# Fitting a nanobody to the strands and loops of CheW

The target is the chemotaxis protein CheW from Nocardioides, and its site poses a problem of mixed chemistry. Hydrophobic side chains lie among aspartates and glutamates, on strands bordered by acidic loops. A binder has to cover nonpolar surface without stripping water from charged groups and leaving them unpaired.

Target sequence: MTPTTHLHASPTPWVPVDVQTQYCTFAVDGLLFGVPITQVQEVLRWQPLTPVPLASEQVRGLLNLRGQIVTAVCLRRCLGRPFPDDGDPPLNVVVRSAGEAVSLLVDEVGDVVDTAGHELLPAPANLPAPVRDLLQGVVALPEAILLVLDVDRTVGVPLENPAGGTP

Starting nanobody: QVQLVETGGGLVQAGGSLRLSCATSGFDFDLYSFGWYRQAPGKERELVASIRRSGRTNYADSVKGRFTISRDNAKNTISLEMNSLKPDDTAVYYCNIPLSGGIRVGNWGQGTQVTVSS

Structure prediction before any mutation:
């Protein structure tokens, strides 16, 4: 995709450099996450889910996206975080992993953030293991730490586990 | 391009009222929560009011009972009705998208100046 605006110093028609540093951002339990925009299909409001018997705890159900059946994975459960008593219904951040669409259920969505000029660093050792283990790394932004989610790892474990914790 | 543009500021005497407006474009308004922030000279920017996707509101203690935030999903606008204004309310007011915990990621607009004279 070639950007039509010049928000970066050196866009070229042959190399979409901006795409590699741009993240769709969202929040779960007060934590700020990002996923590369190239892995995001779309963002959708909450919709009722079809239950999946014997699925892992992280699988919240199924949704029908224009005829495609998409598994909804609860990121709060993946991270070991409690549900708020007074929260709005979650939003769907539909990501692509291994050629398949999977919905990540999140609390809030934010703007697209460009991390050009900021390094992706290893996740700090003091993060709780359930959070740290799902990250590709972190980016220190002026007012926040962006937790860059490893999409394939995040959705792969809930969908591939044995019968006791597998869909 | 995502835009949030603040209007409605001005000079008003203490005890007066103002209504701020935030016009938004370039994104699906219904998917977002919004907040009004303010920054007085020499102070850090603070969240004074927020409104969730559901319409649920939250206010800083310093403005509770005097300020009302609202959203108009048909017009893609957010408003801040400010009553019983005090000199301490003098600040530049900004609208933006708060994430859980008040964290903001994105650019600030120019804001709109509110000046309350005693």
């Amino acid at each position: 995709m070639t950007p039509t605006t010049h928000l970066h110093a050196s866009p070229t028609p042959w190399v979409p450099v901006d795409v590699q540093t741009q993240y769709c951002t969202f929040a779960v339990d007060g934590l700020l996450f990002g996923v590369p925009i190239t892995q995001v299909q779309e963002v959708l409001r909450w919709q009722p889910l079809t239950p999946v018997p014997l699925a892992s705890e992280q699988v919240r159900g199924l949704l029908n996206l224009r005829g495609q059946i998409v598994t909804a994975v609860c990121l709060r459960r993946c991270l070991g975080r409690p549900f708020p008593d007074d929260g709005d219904p979650p939003l769907n951040v539909v990501v692509r992993s291994a050629g398949e669409a999977v919905s990540l259920l999140v609390d809030e969505v934010g703007d697209v953030v460009d991390t050009a000029g900021h390094e992706l660093l290893p996740a700090p050792a003091n993060l709780p293991a359930p959070v740290r283990d799902l990250l590709q790394g972190v980016v220190a932004l002026p007012e926040a730490i962006l937790l860059v989610l490893d999409v394939d790892r995040t959705v792969g474990v809930p969908l591939e586990n044995p019968a006791g914790g597998t869909p | 391009q995502v835009q949030l543009v603040e209007t409605g500021g001005g000079l008003v005497q203490a005890g007066g009222s103002l209504r701020l407006s935030c016009a938004t474009s370039g994104f699906d308004f219904d998917l977002y929560s919004f907040g009004w922030y303010r920054q007085a000279p020499g102070k850090e920017r603070e969240l004074v009011a927020s409104i969730r996707r559901s319409g649920r509101t939250n206010y800083a203690d310093s403005v509770k009972g005097r300020f009302t935030i609202s959203r108009d999903n048909a017009k893609n606008t957010i408003s801040l009705e400010m009553n019983s204004l005090k000199p301490d309310d003098t600040a530049v007011y900004y609208c933006n998208i708060p994430l859980s915990g008040g964290i903001r990621v994105g650019n600030w607009g120019q804001g709109t100046q509110v000046t309350v004279s005693s």

All structures, gains, losses and neutral effects described here are computed estimates, not measurements. Numbering runs sequentially along each chain, without an antibody scheme, and residues belong to the nanobody unless marked as CheW's. Each mutant is built from the best design so far, the current lead, and compared with it.

## 1. Tyr32→Trp and Gly106→Ala

Given Tyr32→Trp and Gly106→Ala, binding is expected to be greatly diminished. In the starting design, Tyr32 of CDR1 rests against CheW Val109 and Gly110, while Gly106 of CDR3 grazes CheW Asp111. The mutant cannot be placed reliably on the target. Both substitutions add bulk, so either could crowd this strand, and neither is kept.

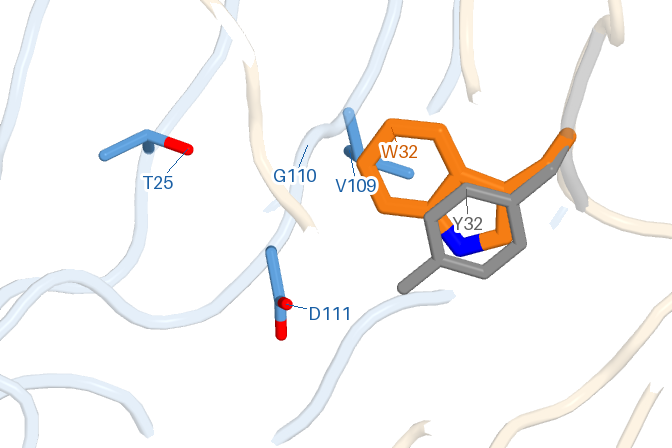
Tyr32→Trp, overlaid on the earlier pose, with the old side chain gray, the new one orange, and CheW Thr25 and Val109 to Asp111 blue. These views use one predicted model apiece and draw its polar contacts as dashes; the description keeps to bonds found in a majority of the models.

## 2. Leu31→Phe

Introduced into the current lead, Leu31→Phe produces essentially no change in predicted binding. Leu31 of CDR1 lies against CheW Val43 and Arg45. The larger ring also reaches CheW Leu44 and Leu91, the pose shifts, and Ser54 gains a backbone hydrogen bond to CheW Asp88. The added contacts bring no evident benefit, so leucine stays.

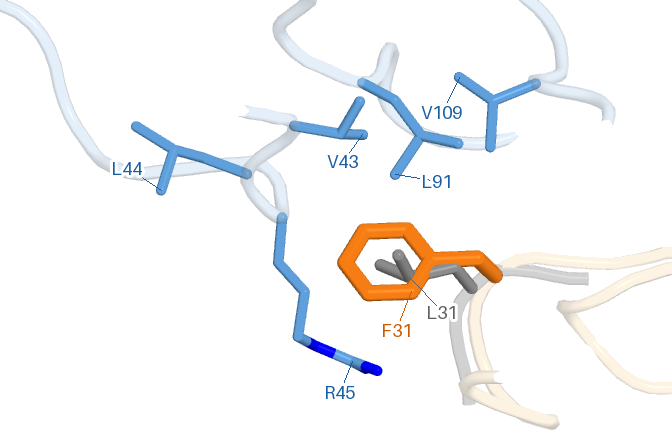
Leu31→Phe beside CheW Val43, Leu44, Arg45 and Leu91.

## 3. Arg56→Lys and Ile103→Tyr

The complex bearing Arg56→Lys and Ile103→Tyr is predicted to be tighter. In CDR2, lysine preserves the salt bridge to CheW Asp86 but loses arginine's hydrogen bond to that residue's backbone. In CDR3, position 103 trades faint contact with CheW Gly30 and Ala144 for faint contact with CheW Glu143. These contacts do not explain the gain. The pair is carried forward together.

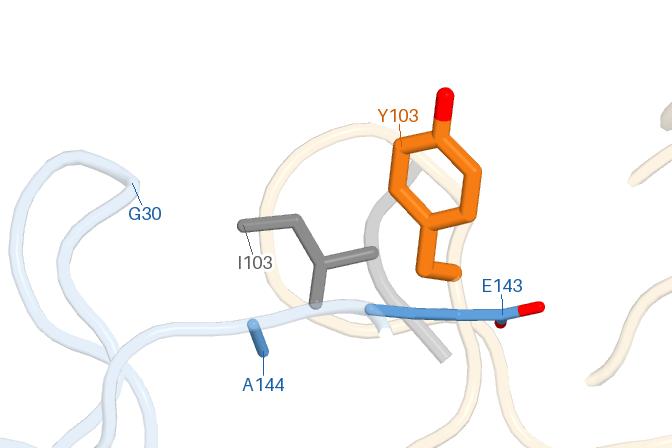
Ile103→Tyr with CheW Gly30, Glu143 and Ala144.

## 4. Tyr103→Ile and Arg104→Gly

Combining Tyr103→Ile with Arg104→Gly is modelled as an affinity-enhancing change. The restored isoleucine, like the tyrosine, only brushes CheW Glu143. Glycine gives up the packing and salt bridge that Arg104 makes with CheW Asp111, and Val105 loses contact with CheW Val113.

Lost contacts cannot readily account for an improvement. Glycine may let CDR3 relax, but its effect is not isolated. The new lead differs from the start by Lys56 and Gly104.

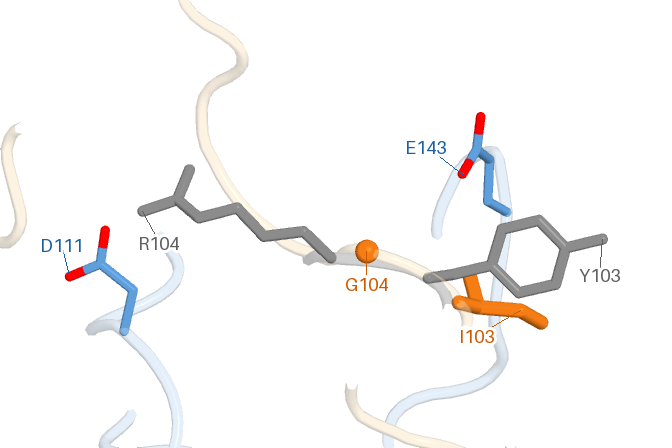
Tyr103→Ile and Arg104→Gly with CheW Asp111 and Glu143.

## 5. Arg53→Thr

With Arg53→Thr, much weaker binding is expected. Arg53 of CDR2 hydrogen-bonds to the backbone of CheW Pro89 and Asp107, leans on CheW Leu91, and forms a salt bridge with CheW Glu108. The mutant has no dependable pose and is dropped. Short, uncharged threonine presumably cannot replace a side chain whose long stem packs while its tip donates hydrogen bonds.

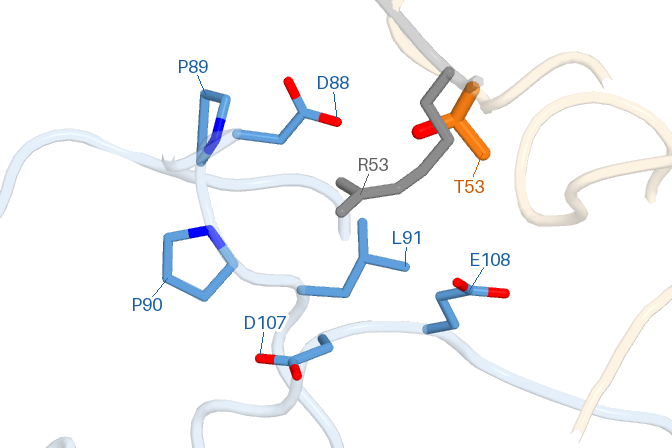
Arg53→Thr among CheW Pro89, Leu91, Asp107 and Glu108.

## 6. Tyr32→Trp

On its own, Tyr32→Trp produces a large loss in predicted binding. Tyrosine fits against CheW Val109 and Gly110, whereas tryptophan again leaves the binding arrangement uncertain. This substitution therefore does harm without Ala106. A glycine leaves its strand's backbone exposed as a flat platform for a ring, but the larger indole may not fit there. Tyr32 stays.

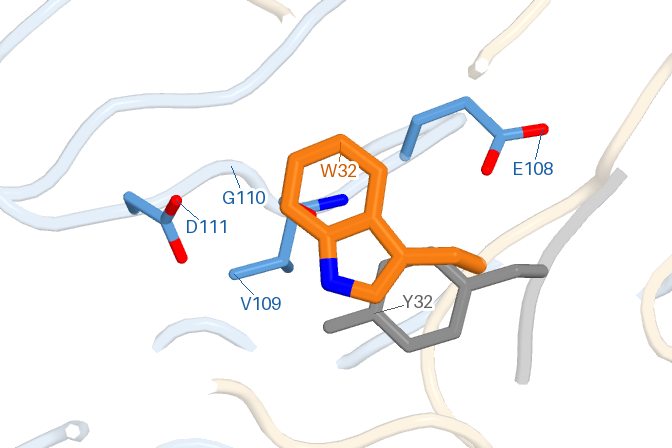
Tyr32→Trp beside CheW Glu108 to Asp111.

## 7. Tyr32→Leu and Ile97→Tyr

The complex carrying Tyr32→Leu and Ile97→Tyr is predicted to be about as tight as the current lead's. Leucine merely skims CheW Val109. In CDR3, Tyr97 turns a marginal contact with CheW Asp111 into packing and a hydrogen bond.

The pose shifts, adding backbone hydrogen bonds from Arg53 and Ser54 to CheW Asp88, and between Leu99 and CheW Asp111. Meanwhile, Arg53 loses its salt bridge to CheW Glu108, and Ser100 its hydrogen bond to CheW Gly30. Gains and losses may cancel, and neither substitution is kept.

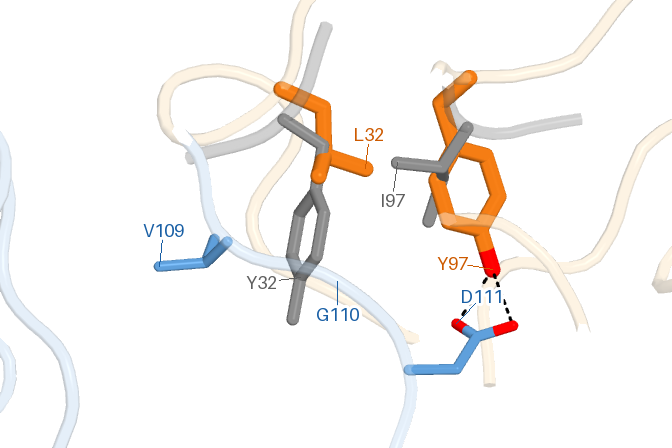
Tyr32→Leu and Ile97→Tyr with CheW Val109, Gly110 and Asp111.

## 8. Asp30→Glu

Asp30→Glu is computed to be roughly affinity-neutral. Asp30 of CDR1 has no stable partner, while glutamate, one methylene longer, forms a salt bridge with CheW Arg45. However, Arg52 loses its salt bridge to CheW Asp88, and Ser100 its bond to CheW Gly30. These losses, or the cost of desolvating the new ion pair, may offset the benefit. Asp30 remains.

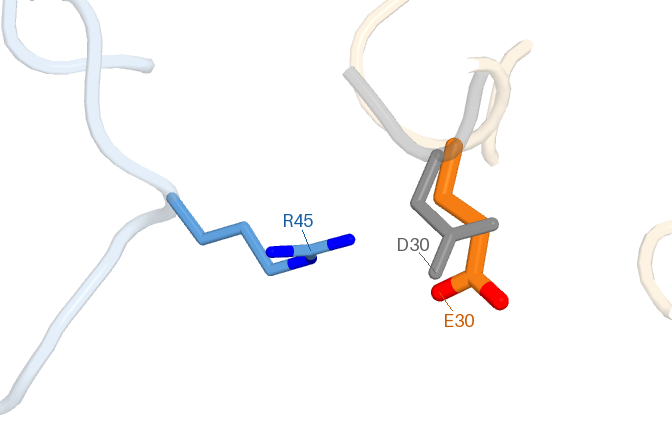
Asp30→Glu with CheW Arg45.

## 9. Pro98→Ala

Given Pro98→Ala, binding is expected to improve. Pro98 of CDR3 makes no consistent contact, and alanine only grazes CheW Glu108, but its neighbours respond. Ile97 settles onto CheW Gly110 and Asp111, and Ser100 gains a backbone hydrogen bond to CheW Glu108.

In exchange, Ser33 and Arg53 lose their polar links to that glutamate, and Arg52 its salt bridge to CheW Asp88. Proline restricts the backbone, so removing it plausibly lets the loop follow the strand more closely. Ala98 joins the lead.

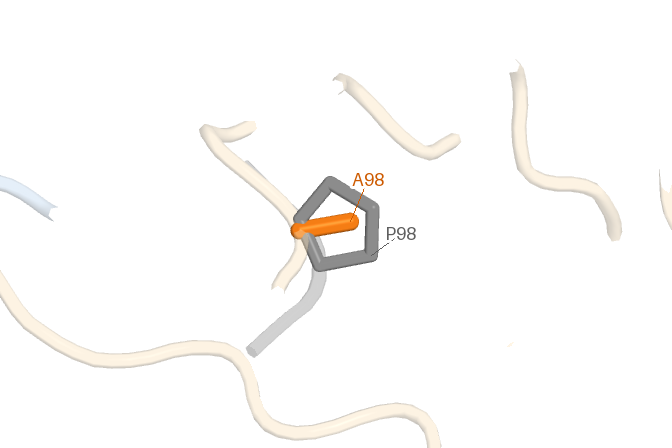
Pro98→Ala, with no CheW residue near enough to be drawn.

## 10. Leu31→Pro and Asn107→Asp

Introduced together, Leu31→Pro and Asn107→Asp produce a steep fall in predicted binding. In the lead, Leu31 covers CheW Val43 and Arg45, and Asn107 of CDR3 lightly touches CheW Asp111. No trustworthy pose emerges for the mutant. Proline could distort CDR1, or the new carboxylate could repel CheW Asp111. Both are discarded.

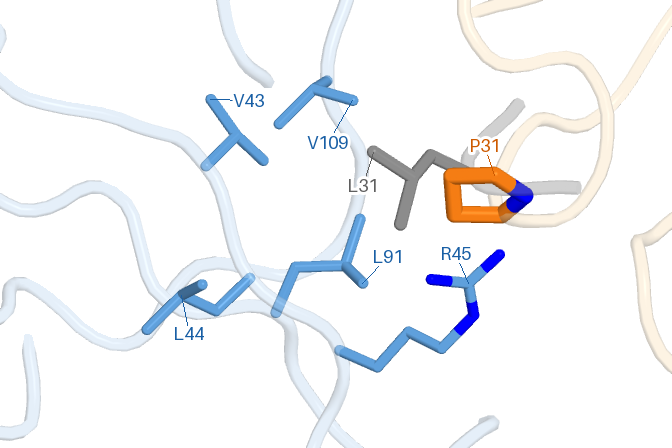
Leu31→Pro, overlaid on the earlier pose, with CheW Val43, Leu44 and Arg45.

## 11. Leu99→Ile

The complex bearing Leu99→Ile is predicted to be tighter. Leu99 of CDR3 contacts CheW Ala27, Glu108, Val109 and Gly110. Isoleucine lets go of the glycine, keeps the others, and adds CheW Phe26 and Leu32. Ser100 now presses against CheW Gly30 and hydrogen-bonds to its backbone, although Ile103 leaves CheW Leu32.

Since the two side chains are isomers, shape is the likely cause: branching nearer the backbone seems to suit this hydrophobic patch. Ile99 is carried forward.

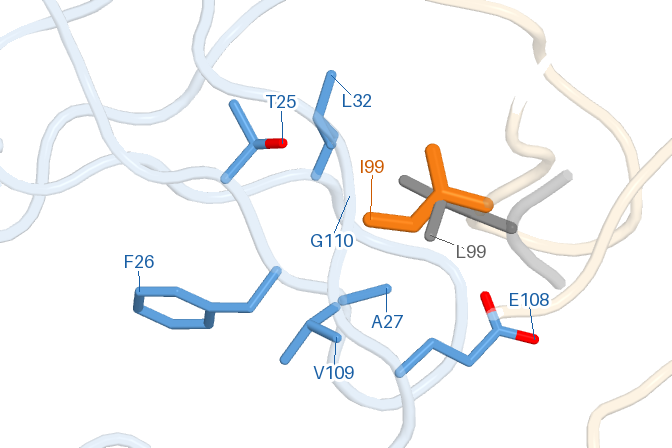
Leu99→Ile among CheW Phe26, Ala27, Leu32 and Glu108 to Gly110.

## 12. Leu31→Pro and Ile103→Tyr

Pairing Leu31→Pro with Ile103→Tyr is modelled as strongly affinity-reducing. Proline abandons CheW Val43 and Arg45 and only skims CheW Leu91 and Val109. Tyrosine loosens the packing of position 103 against CheW Glu143 and Ala144, and Ser100 exchanges its hydrogen bond to CheW Gly30 for one to CheW Glu108. Pro31 is suspect, having appeared in two poor mutants, but it is not tested alone. The lead stands.

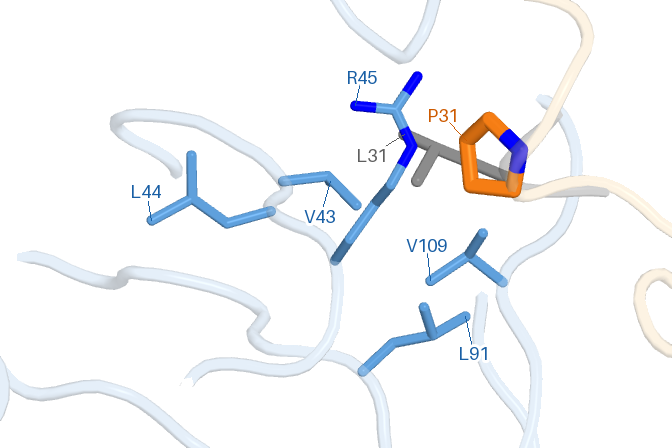
Leu31→Pro with CheW Val43, Arg45, Leu91 and Val109.

## 13. Tyr32→Ile

With Tyr32→Ile, binding is expected to be diminished. Isoleucine holds on to CheW Val109 but no longer covers CheW Gly110. Tyrosine is retained, and appears to offer a suitable size and flatness: tryptophan is larger, isoleucine reaches less far, and leucine breaks even alongside Tyr97, which may compensate for it.

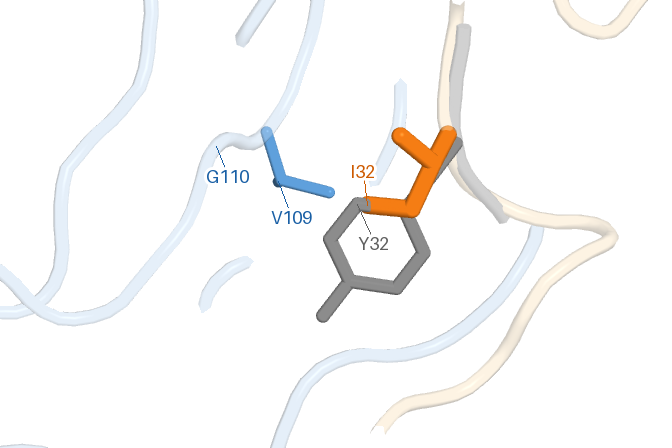
Tyr32→Ile beside CheW Val109 and Gly110.

## 14. Arg53→Ile

Placed in the current lead, Arg53→Ile produces a loss in predicted binding. Isoleucine still meets CheW Leu91 but cannot hydrogen-bond to the backbone of CheW Pro89 and Asp107. Ser54 also loses its bond to CheW Asp88. Together with the threonine result, this suggests that the position needs both reach and hydrogen-bond donors. Arg53 stays.

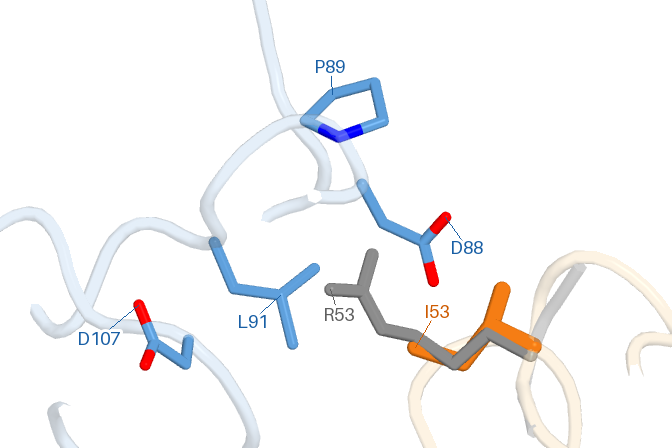
Arg53→Ile with CheW Asp88, Pro89, Leu91 and Asp107.

## 15. Asp28→Trp and Ile99→Ser

The complex carrying Asp28→Trp and Ile99→Ser is predicted to be far looser. In CDR1, the salt bridge from Asp28 to CheW Arg45 gives way to tryptophan resting on CheW Leu7. Small, polar serine vacates the hydrophobic patch, just brushing CheW Ala27 and Glu108.

As the pose shifts, Arg52 gains packing against CheW Asp88, but Ile97 loses its packing and Ser100 its bond to CheW Gly30. Either substitution could be responsible, and neither is kept.

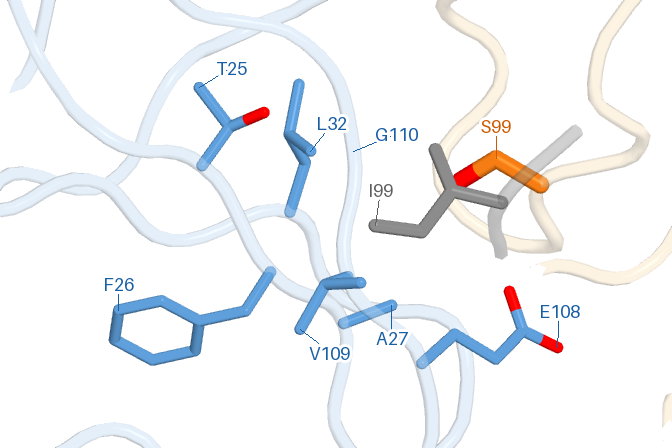
Ile99→Ser among CheW Phe26, Ala27, Leu32, Glu108 and Val109.

## 16. Arg52→Asn and Ser54→Thr

Arg52→Asn with Ser54→Thr is computed to be about affinity-neutral. In this lead, Arg52 of CDR2 has only glancing contact with CheW Asp86 and Asp88, so asparagine, which grazes the latter, probably sacrifices little. Threonine preserves the hydrogen bond to CheW Asp88 and adds packing there, while Ser100 loses its hold on CheW Gly30. The lead is unchanged.

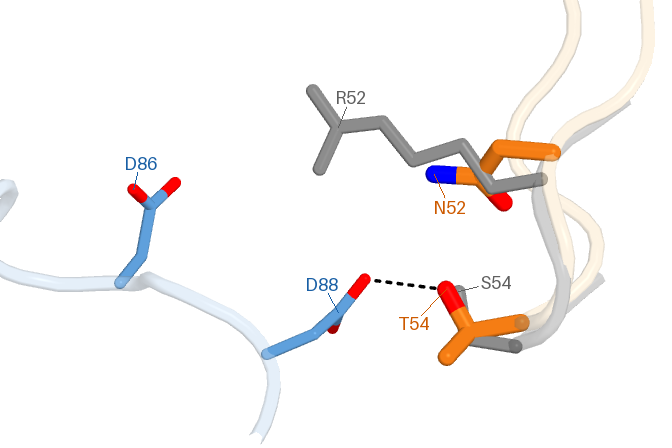
Arg52→Asn and Ser54→Thr with CheW Asp86 and Asp88.

## What CheW asks of a binder

The best design is mutant 11, which carries Arg56→Lys, Pro98→Ala, Leu99→Ile and Arg104→Gly. It is predicted to bind far better than the start, with a confidently modelled interface.

Final sequence: QVQLVETGGGLVQAGGSLRLSCATSGFDFDLYSFGWYRQAPGKERELVASIRRSGKTNYADSVKGRFTISRDNAKNTISLEMNSLKPDDTAVYYCNIAISGGIGVGNWGQGTQVTVSS

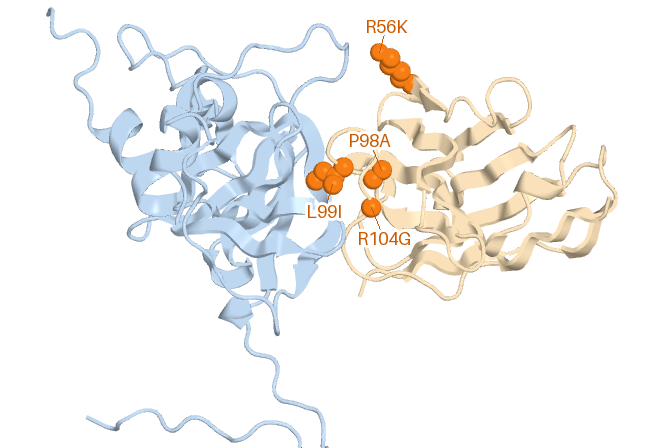
The final complex, with CheW pale blue, the nanobody pale orange, and side chains that differ from the start as orange spheres.

The predictions favor a CDR3 that lies closely along CheW's strands. They prefer alanine to proline at 98, and isoleucine to leucine at 99, where the side chain meets CheW Phe26, Ala27, Leu32 and Val109. Ile97, Ile103 and Val105 supply further packing, and Ser100 adds hydrogen bonds.

In CDR1, they favor tyrosine at 32 over CheW Val109 and Gly110, and a hydrophobic leucine or phenylalanine at 31, with Asp28 pairing with CheW Arg45. In CDR2, they favor arginine at 53 to reach the target's backbone, and accept a small hydroxyl side chain at 54.

They argue against tryptophan or isoleucine at 32 and shorter, uncharged residues at 53. Proline at 31 and serine at 99 also look risky, although each appears only with a second substitution. An extra salt bridge or a larger side chain does not by itself ensure better predicted binding, and the gains traceable to single substitutions appear to come from loop fit and side-chain shape.